The target is a YbjN domain-containing protein.

Target sequence: MSRSTSSEAIERGWDEPWYRIRSEGFEASFLPSDGEDLDEVCNVDVFVTMEDGSRWTATVFTVTEVERLMKLWAGTDEALGGRYFWVSDGLIVRDPGIDNMTAVITGLIENGEFSEVFQRVTNH

Starting nanobody, numbered sequentially along the chain: QLQLVESGGGLVQAGGSMRLSCAASGSPAGYAMGWHRQAPGKQRELVAAIAGWNTYYDDSVKGRFTISRDNTKNTVYLQMNSLKVEDTAVYYCARSDPFDLSKLYWGQGTQVTVSS

Predicted complex (target, then binder):
Amino acid sequence: MSRSTSSEAIERGWDEPWYRIRSEGFEASFLPSDGEDLDEVCNVDVFVTMEDGSRWTATVFTVTEVERLMKLWAGTDEALGGRYFWVSDGLIVRDPGIDNMTAVITGLIENGEFSEVFQRVTNH
Amino acid sequence: QLQLVESGGGLVQAGGSMRLSCAASGSPAGYAMGWHRQAPGKQRELVAAIAGWNTYYDDSVKGRFTISRDNTKNTVYLQMNSLKVEDTAVYYCARSDPFDLSKLYWGQGTQVTVSS
């Protein structure tokens, strides 16, 4: 029986303040901003537990959010006035939304790229 | 060992402001921080939370309370404005583990009393 490549979750819901998605092979937790439409989430920390119990994190940004931040920084000293954007454990996606981000995570796992993109959490 | 130490509580008149602080010791990073409160005879309830660049607020405090984090991310603040008598409670700082929501690490609490 082939596995689905869709972004559909086995289980999803609020465990306040967290929004949790359990998909085949992993569980992801998000903390969206208060009142934010889940389909419009564009800048969020993601916490992923894999089937083997390993724990991972990344910050996910949309292309539009990166541009907004760089423009915002133009009037400051941040990143040389927004000349660059760099985050060591950042992931940039084209489209917003928790469902899209979950689909990207699924794809990274299937392609064998997940551990190159997400940072492993080894906190004691 | 992880320790969470709240400060800044006390007595304030209704309509006033107060700022709570929560200093964390131990390993930082990868966790959400929050404030909970418990009024006499009530269940402890989440008031506000912060992780990364995102914040959450209970409906009863939106527009009046602001959670923020120090640049070091080892200290979390709760700015409480336009305080009401019903905000009277013991306020607890908490650190949650996003990988295991059954793990909450609590401070000792600080009393906030709002008098009319």
């Amino acid at each position: 029986m082939s596995r689905s490549t869709s972004s559909e979750a086995i289980e999803r819901g609020w465990d306040e303040p967290w929004y949790r998605i359990r998909s085949e092979g992993f569980e992801a937790s998000f903390l969206p901003s208060d009142g934010e439409d889940l389909d419009e989430v564009c800048n969020v920390d993601v916490f992923v537990t894999m089937e083997d119990g390993s724990r991972w994190t990344a910050t996910v940004f949309t292309v539009t959010e990166v541009e907004r931040l760089m423009k915002l920084w133009a009037g400051t000293d941040e990143a040389l006035g927004g000349r660059y954007f760099w985050v060591s454990d950042g992931l940039i996606v084209r489209d917003p939304g928790i469902d899209n981000m979950t689909a990207v995570i699924t794809g990274l796992i299937e392609n064998g790229e997940f551990s190159e993109v997400f940072q492993r959490v080894t906190n004691h | 060992q992880l320790q969470l130490v709240e400060s800044g509580g006390g007595l304030v008149q209704a309509g006033g402001s107060m700022r709570l602080s929560c200093a964390a010791s131990g390993s930082p990073a990868g966790y959400a921080m929050g404030w909970h409160r418990q009024a006499p005879g009530k269940q402890r309830e989440l008031v506000a939370a912060i992780a990364g660049w995102n914040t959450y607020y209970d409906d009863s405090v939106k527009g009046r309370f602001t959670i923020s984090r120090d640049n070091t991310k080892n200290t979390v603040y709760l700015q409480m404005n336009s305080l009401k008598v019903e905000d009277t409670a013991v306020y607890y700082c908490a650190r949650s583990d996003p990988f295991d929501l059954s793990k909450l690490y609590w401070g000792q609490g600080t009393q906030v009393t709002v008098s009319s």

All structures and binding outcomes here are computed predictions, not measurements.

## Candidate 1: N54→R

The starting nanobody has no reliable placement on the target. What does N54→R in its CDR2 loop do?

Result: It ranks lower, so the start remains the parent sequence. This candidate cannot be placed reliably either, leaving no contacts to explain the drop.

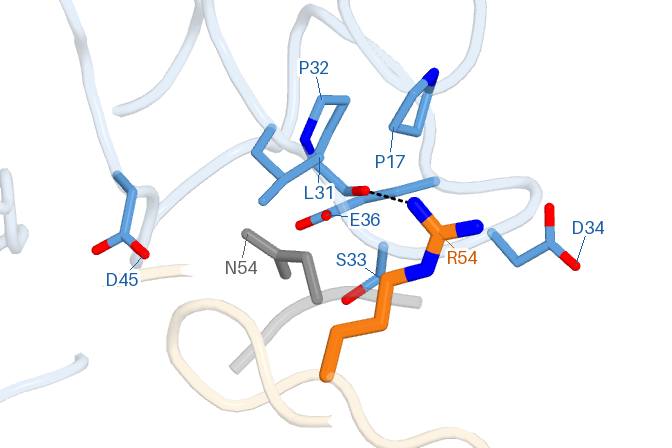
N54→R near target L31, D34 and D45, with the old side chain gray, the new one orange and target residues blue. These views use one predicted model apiece and draw its polar contacts as dashes; the text follows the consensus of the predictions, so the two can differ.

## Candidate 2: S96→Y and F99→L

How do the CDR3 substitutions S96→Y and F99→L fare, when neither old residue has defined contacts?

Result: The pair scores far above the start and is carried forward. The binder now adopts a definite pose, with Y96 against target P17 and W18, and the L99 backbone hydrogen-bonded to target R55. An aromatic ring plausibly suits that proline and tryptophan surface, though neither substitution can be credited alone.

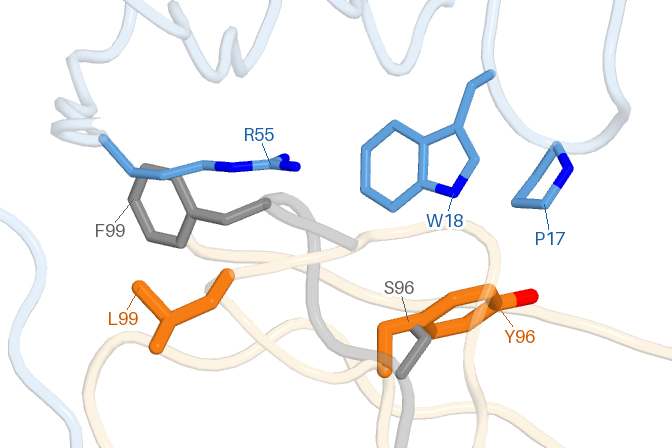
S96→Y and F99→L with target P17, W18 and R55, the earlier binder overlaid on the candidate's pose.

## Candidate 3: G52→N

Binder G52 makes a backbone hydrogen bond to target D45. What follows from G52→N?

Result: It is predicted to boost binding and joins the parent sequence. The bond persists, while binder Y31 gains a hydrogen bond to target T122, and binder W53 and Y56 reach target L69 and L31, respectively. Replacing flexible glycine may steady CDR2.

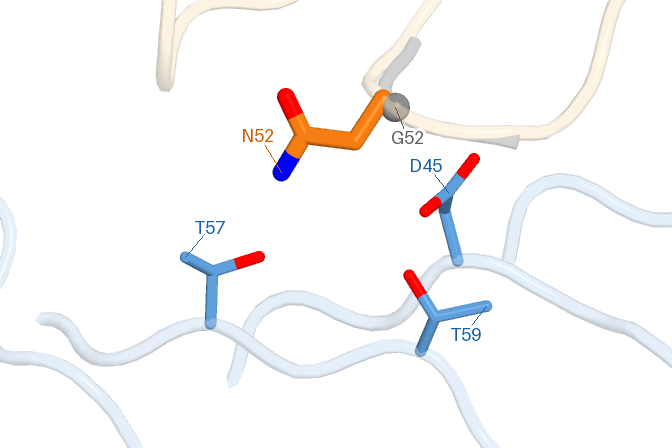
G52→N with target D45, T57 and T59.

## Candidate 4: Y31→T and A51→W

In CDR1, Y31 hydrogen-bonds to the backbone of target T122; in CDR2, A51 rests on target D45. What if Y31→T and A51→W are combined?

Result: The candidate ranks about level with the parent sequence, which stays. T31 has no lasting contact, and binder A32 and Y56 lose interactions, but W51 spreads across target residues including W18, L31 and F47. Gains and losses may cancel.

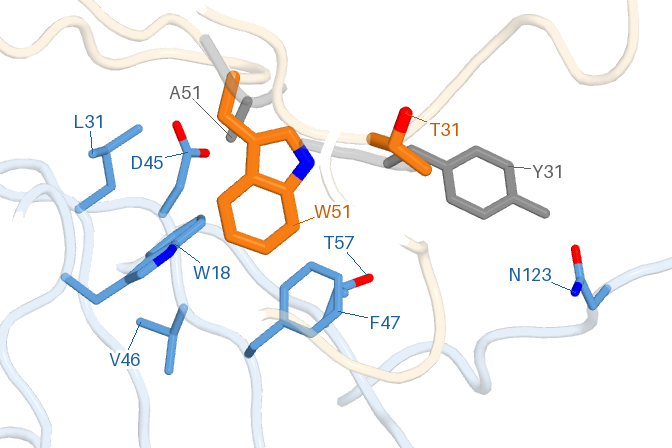
Y31→T and A51→W with target W18, L31, D45, F47 and N123.

## Candidate 5: N54→I and Y96→L

Binder N54 hydrogen-bonds to target N43 and D45, while Y96 lies against target P17 and W18. How do N54→I and Y96→L compare?

Result: They are predicted to bind far worse, with no dependable pose. Isoleucine lacks asparagine's hydrogen-bonding amide and leucine lacks tyrosine's flat ring, so either loss could be responsible.

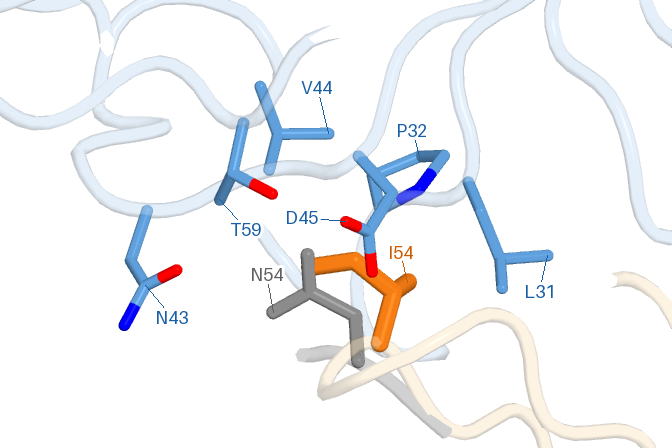
N54→I, overlaid on the parent pose, with target N43, V44 and D45.

## Candidate 6: A29→S and L99→A

A29 in CDR1 has no regular partner, and L99 bonds to target R55 through its backbone. What comes of A29→S with L99→A?

Result: The pair is predicted to be tolerated, scoring about the same, and is not adopted. A99 only grazes target R55 and N123, suggesting that the leucine side chain is dispensable.

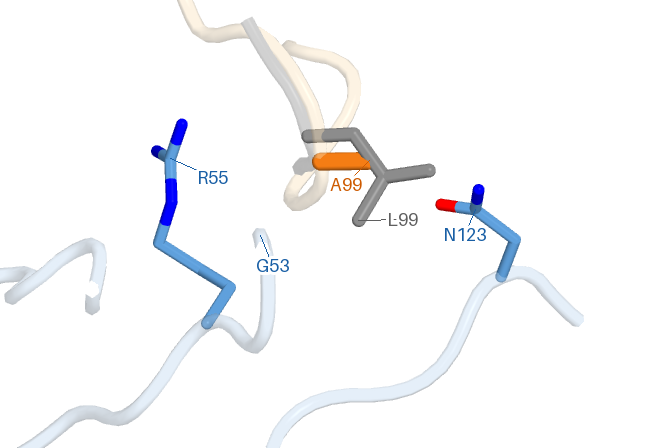
L99→A with target G53, R55 and N123.

## Candidate 7: A29→S and Y56→H

Y56 in CDR2 hydrogen-bonds to target E16 and also touches P17, L31 and D34. What happens when Y56→H accompanies the off-interface A29→S?

Result: The ranking is essentially unchanged, and the parent sequence stays. S29 finds no stable partner. H56 meets target W14, P17 and L31 and hydrogen-bonds to the P32 backbone, so another polar ring can apparently serve here.

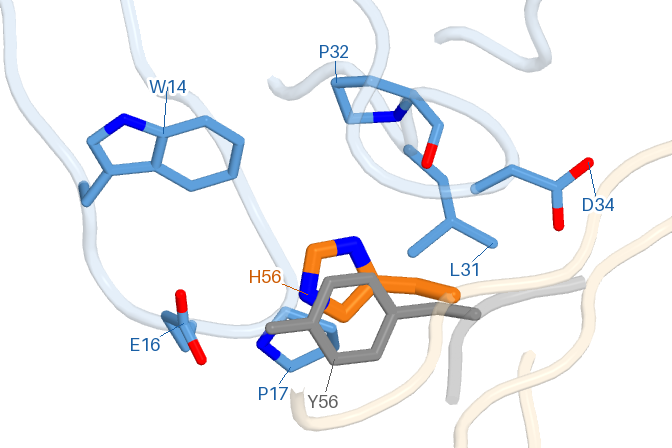
Y56→H with target W14, E16, P17, L31 and P32.

## Candidate 8: D100→Q

D100 in CDR3 only brushes target R55. What is the effect of D100→Q?

Result: It scores below the parent sequence. Q100 makes no persistent contact. Aspartate's negative charge may attract the arginine from a distance, although the contacts alone do not explain the loss.

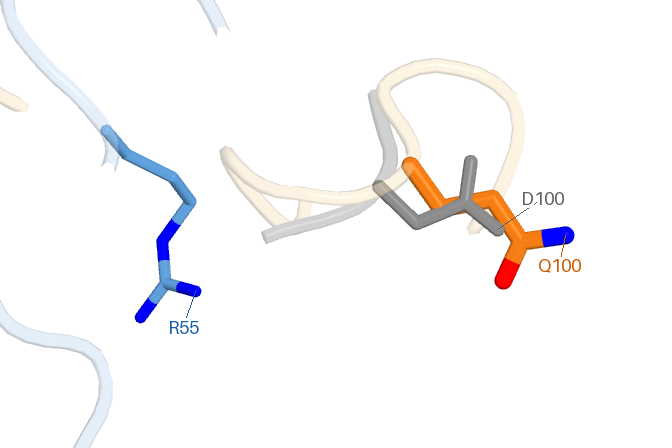
D100→Q with target R55.

## Candidate 9: A51→G

Binder A51 sits against target D45. How does A51→G, which removes its methyl group, fare?

Result: The substitution is predicted to diminish binding. G51 hardly reaches target L31 and D45, and binder Y56 loses touch with L31. The methyl probably fills a small space or restrains the loop.

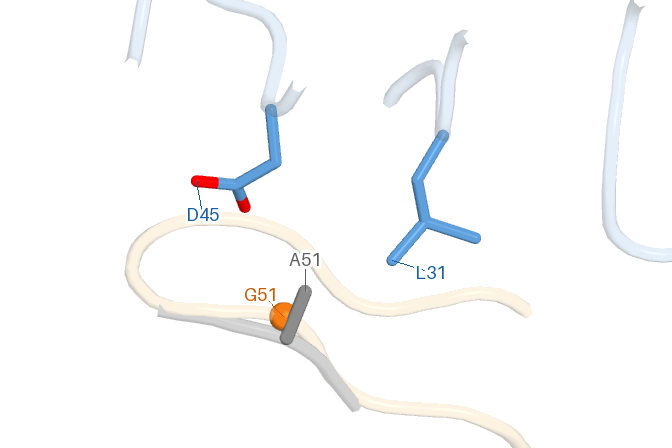
A51→G with target L31 and D45.

## Candidate 10: A51→I

What about A51→I, which enlarges that same binder side chain beside target D45?

Result: It ranks far lower and has no trustworthy pose. Isoleucine branches right next to the backbone, which may crowd this spot or distort CDR2. Size alone is an unlikely cause, since tryptophan is tolerated in candidate 4.

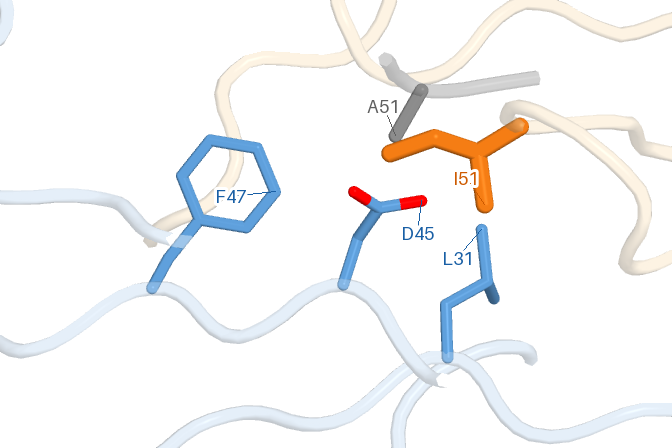
A51→I with target L31, D45 and F47.

## Candidate 11: W53→S and Y96→F

Binder W53 nestles among target T59, F61, L69, W73 and V87, and Y96 covers target P17 and W18. Where do W53→S and Y96→F rank?

Result: They score below the parent sequence. F96 keeps both partners, whereas S53 retains only a backbone hydrogen bond to target D45. Uncovering the largely hydrophobic patch is the likelier cost, though binder A32 and P98 also lose contacts.

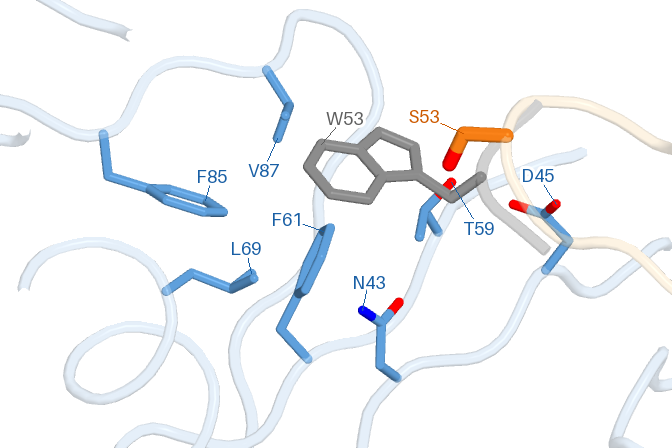
W53→S with target D45, T59, F61, L69 and V87.

## Candidate 12: L101→W

L101 in CDR3 touches target W18, F47 and R55. What does L101→W do?

Result: It is predicted to be damaging. W101 keeps target F47 and hydrogen-bonds to T49 but leaves W18 and R55, while binder P98 loses target V121. The broad ring seems unable to sit where leucine does.

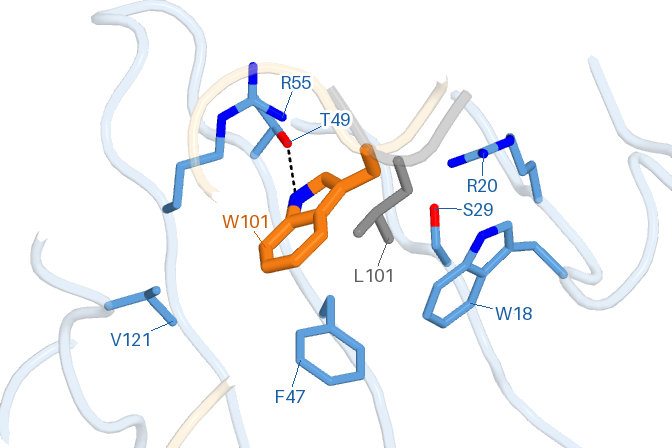
L101→W with target W18, F47, T49 and R55.

## Candidate 13: L101→V

And L101→V, which shortens the binder side chain lying against target W18, F47 and R55?

Result: This candidate ranks lower than the parent sequence. V101 touches target W18 and R20 but not F47 or R55, and binder L99 loses its backbone bond to R55. Valine may be too short to span the two aromatic residues.

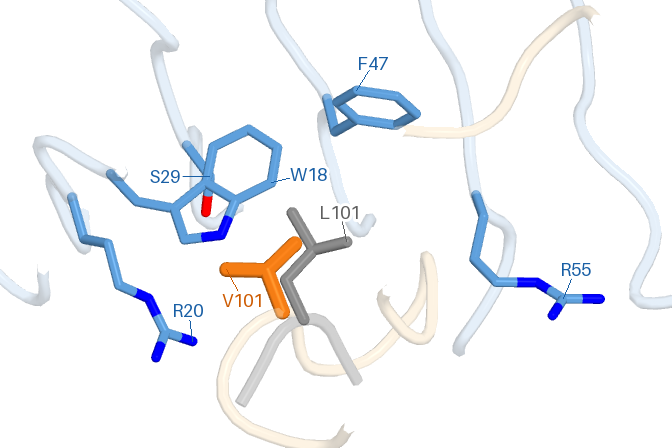
L101→V with target W18, R20, F47 and R55.

## Candidate 14: A51→V and L99→F

Binder A51 contacts target D45, and the L99 backbone bonds to target R55. What do A51→V and L99→F do together?

Result: They score far below the parent sequence. V51 reaches target L31, D45 and F47, and F99 meets target residues including F47, W56 and V121, but binder Y31 and N52 lose their hydrogen bonds. Valine branches like isoleucine, and phenylalanine may displace CDR3, so either could upset the fit.

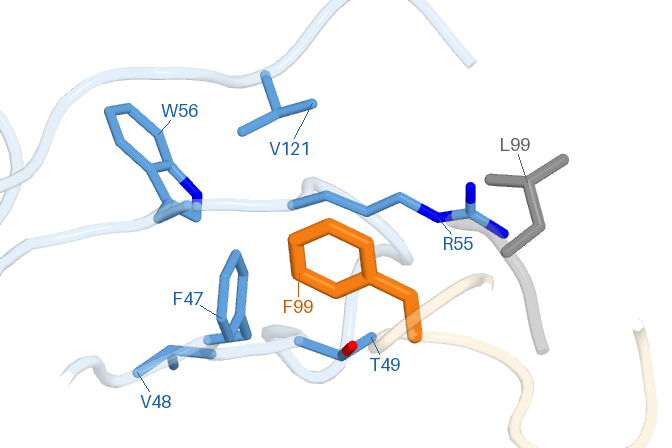
L99→F with target F47, R55, W56 and V121, the parent overlaid on the candidate's pose.

## Candidate 15: N52→G and W53→F

Binder N52 and W53 both make backbone bonds to target D45, and W53 covers the patch around target F61. How does N52→G with W53→F perform?

Result: It is predicted to bind worse. G52 scarcely contacts target D45, and F53 keeps its backbone bond but misses target L69 and W73. Undoing candidate 3 could explain the drop, and the smaller ring may add to it.

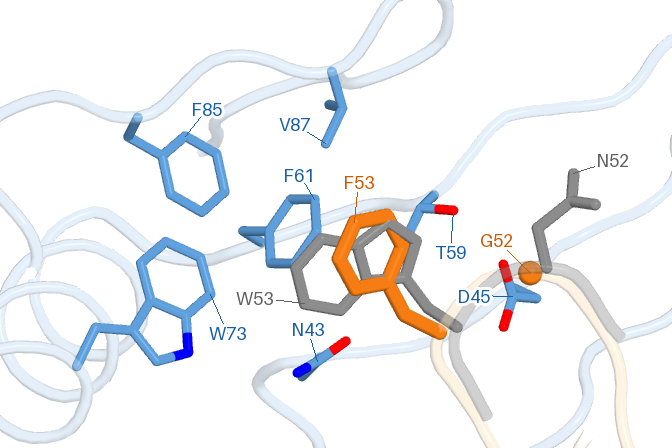
N52→G and W53→F with target D45, T59, F61, W73 and V87.

## Candidate 16: W53→F and L101→P

Binder W53 reaches from target T59 to W73, and L101 spans target W18 and F47. What is the outcome of W53→F with L101→P?

Result: The pair ranks lower than the parent sequence. F53 adds target N43 but loses W73 and V87, P101 touches only target R20, and binder L99 loses its backbone bond. Proline may bend CDR3 away, though the two effects cannot be separated.

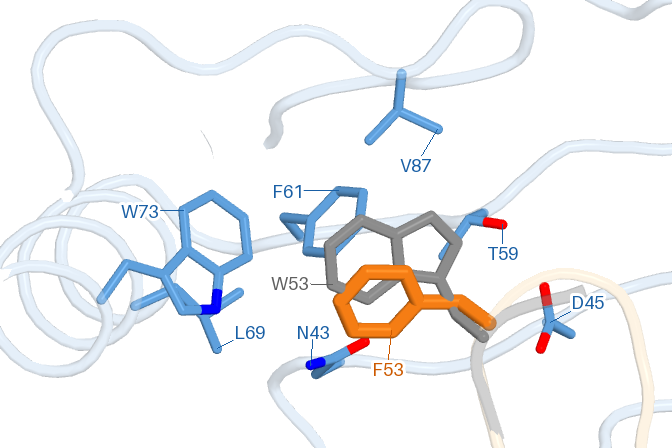
W53→F with target N43, T59, F61, L69, W73 and V87.

## Which design ranks highest, and what does this target want?

Candidate 3 is the overall best, carrying G52→N, S96→Y and F99→L and scoring far above the start.

Final sequence: QLQLVESGGGLVQAGGSMRLSCAASGSPAGYAMGWHRQAPGKQRELVAAIANWNTYYDDSVKGRFTISRDNTKNTVYLQMNSLKVEDTAVYYCARYDPLDLSKLYWGQGTQVTVSS

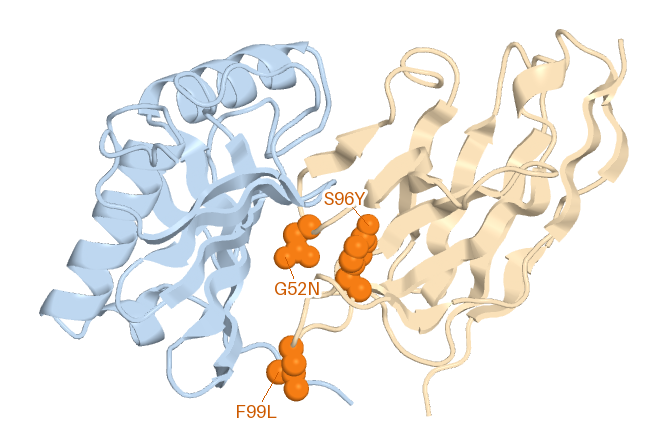
The final complex, with the target pale blue, the binder pale orange and side chains that differ from the start as orange spheres.

In CDR2, the predictions favor hydrogen bonds from binder positions 52 to 54 to the target strand holding N43 and D45. They prefer asparagine at 52 and 54, and tryptophan at 53 to cover the hydrophobic patch around target F61, L69 and W73. Alanine suits position 51, and a polar ring, tyrosine or histidine, suits 56.

In CDR3, they favor an aromatic residue at 96 against target P17 and W18, leucine or alanine at 99, aspartate at 100 near target R55, and leucine at 101 to bridge target W18 and F47.

The predictions argue against glycine at 51 or 52, isoleucine and possibly valine at 51, and tryptophan or valine at 101. Smaller residues at 53, phenylalanine at 99 and proline at 101 also look unfavorable, though that evidence comes only from paired substitutions.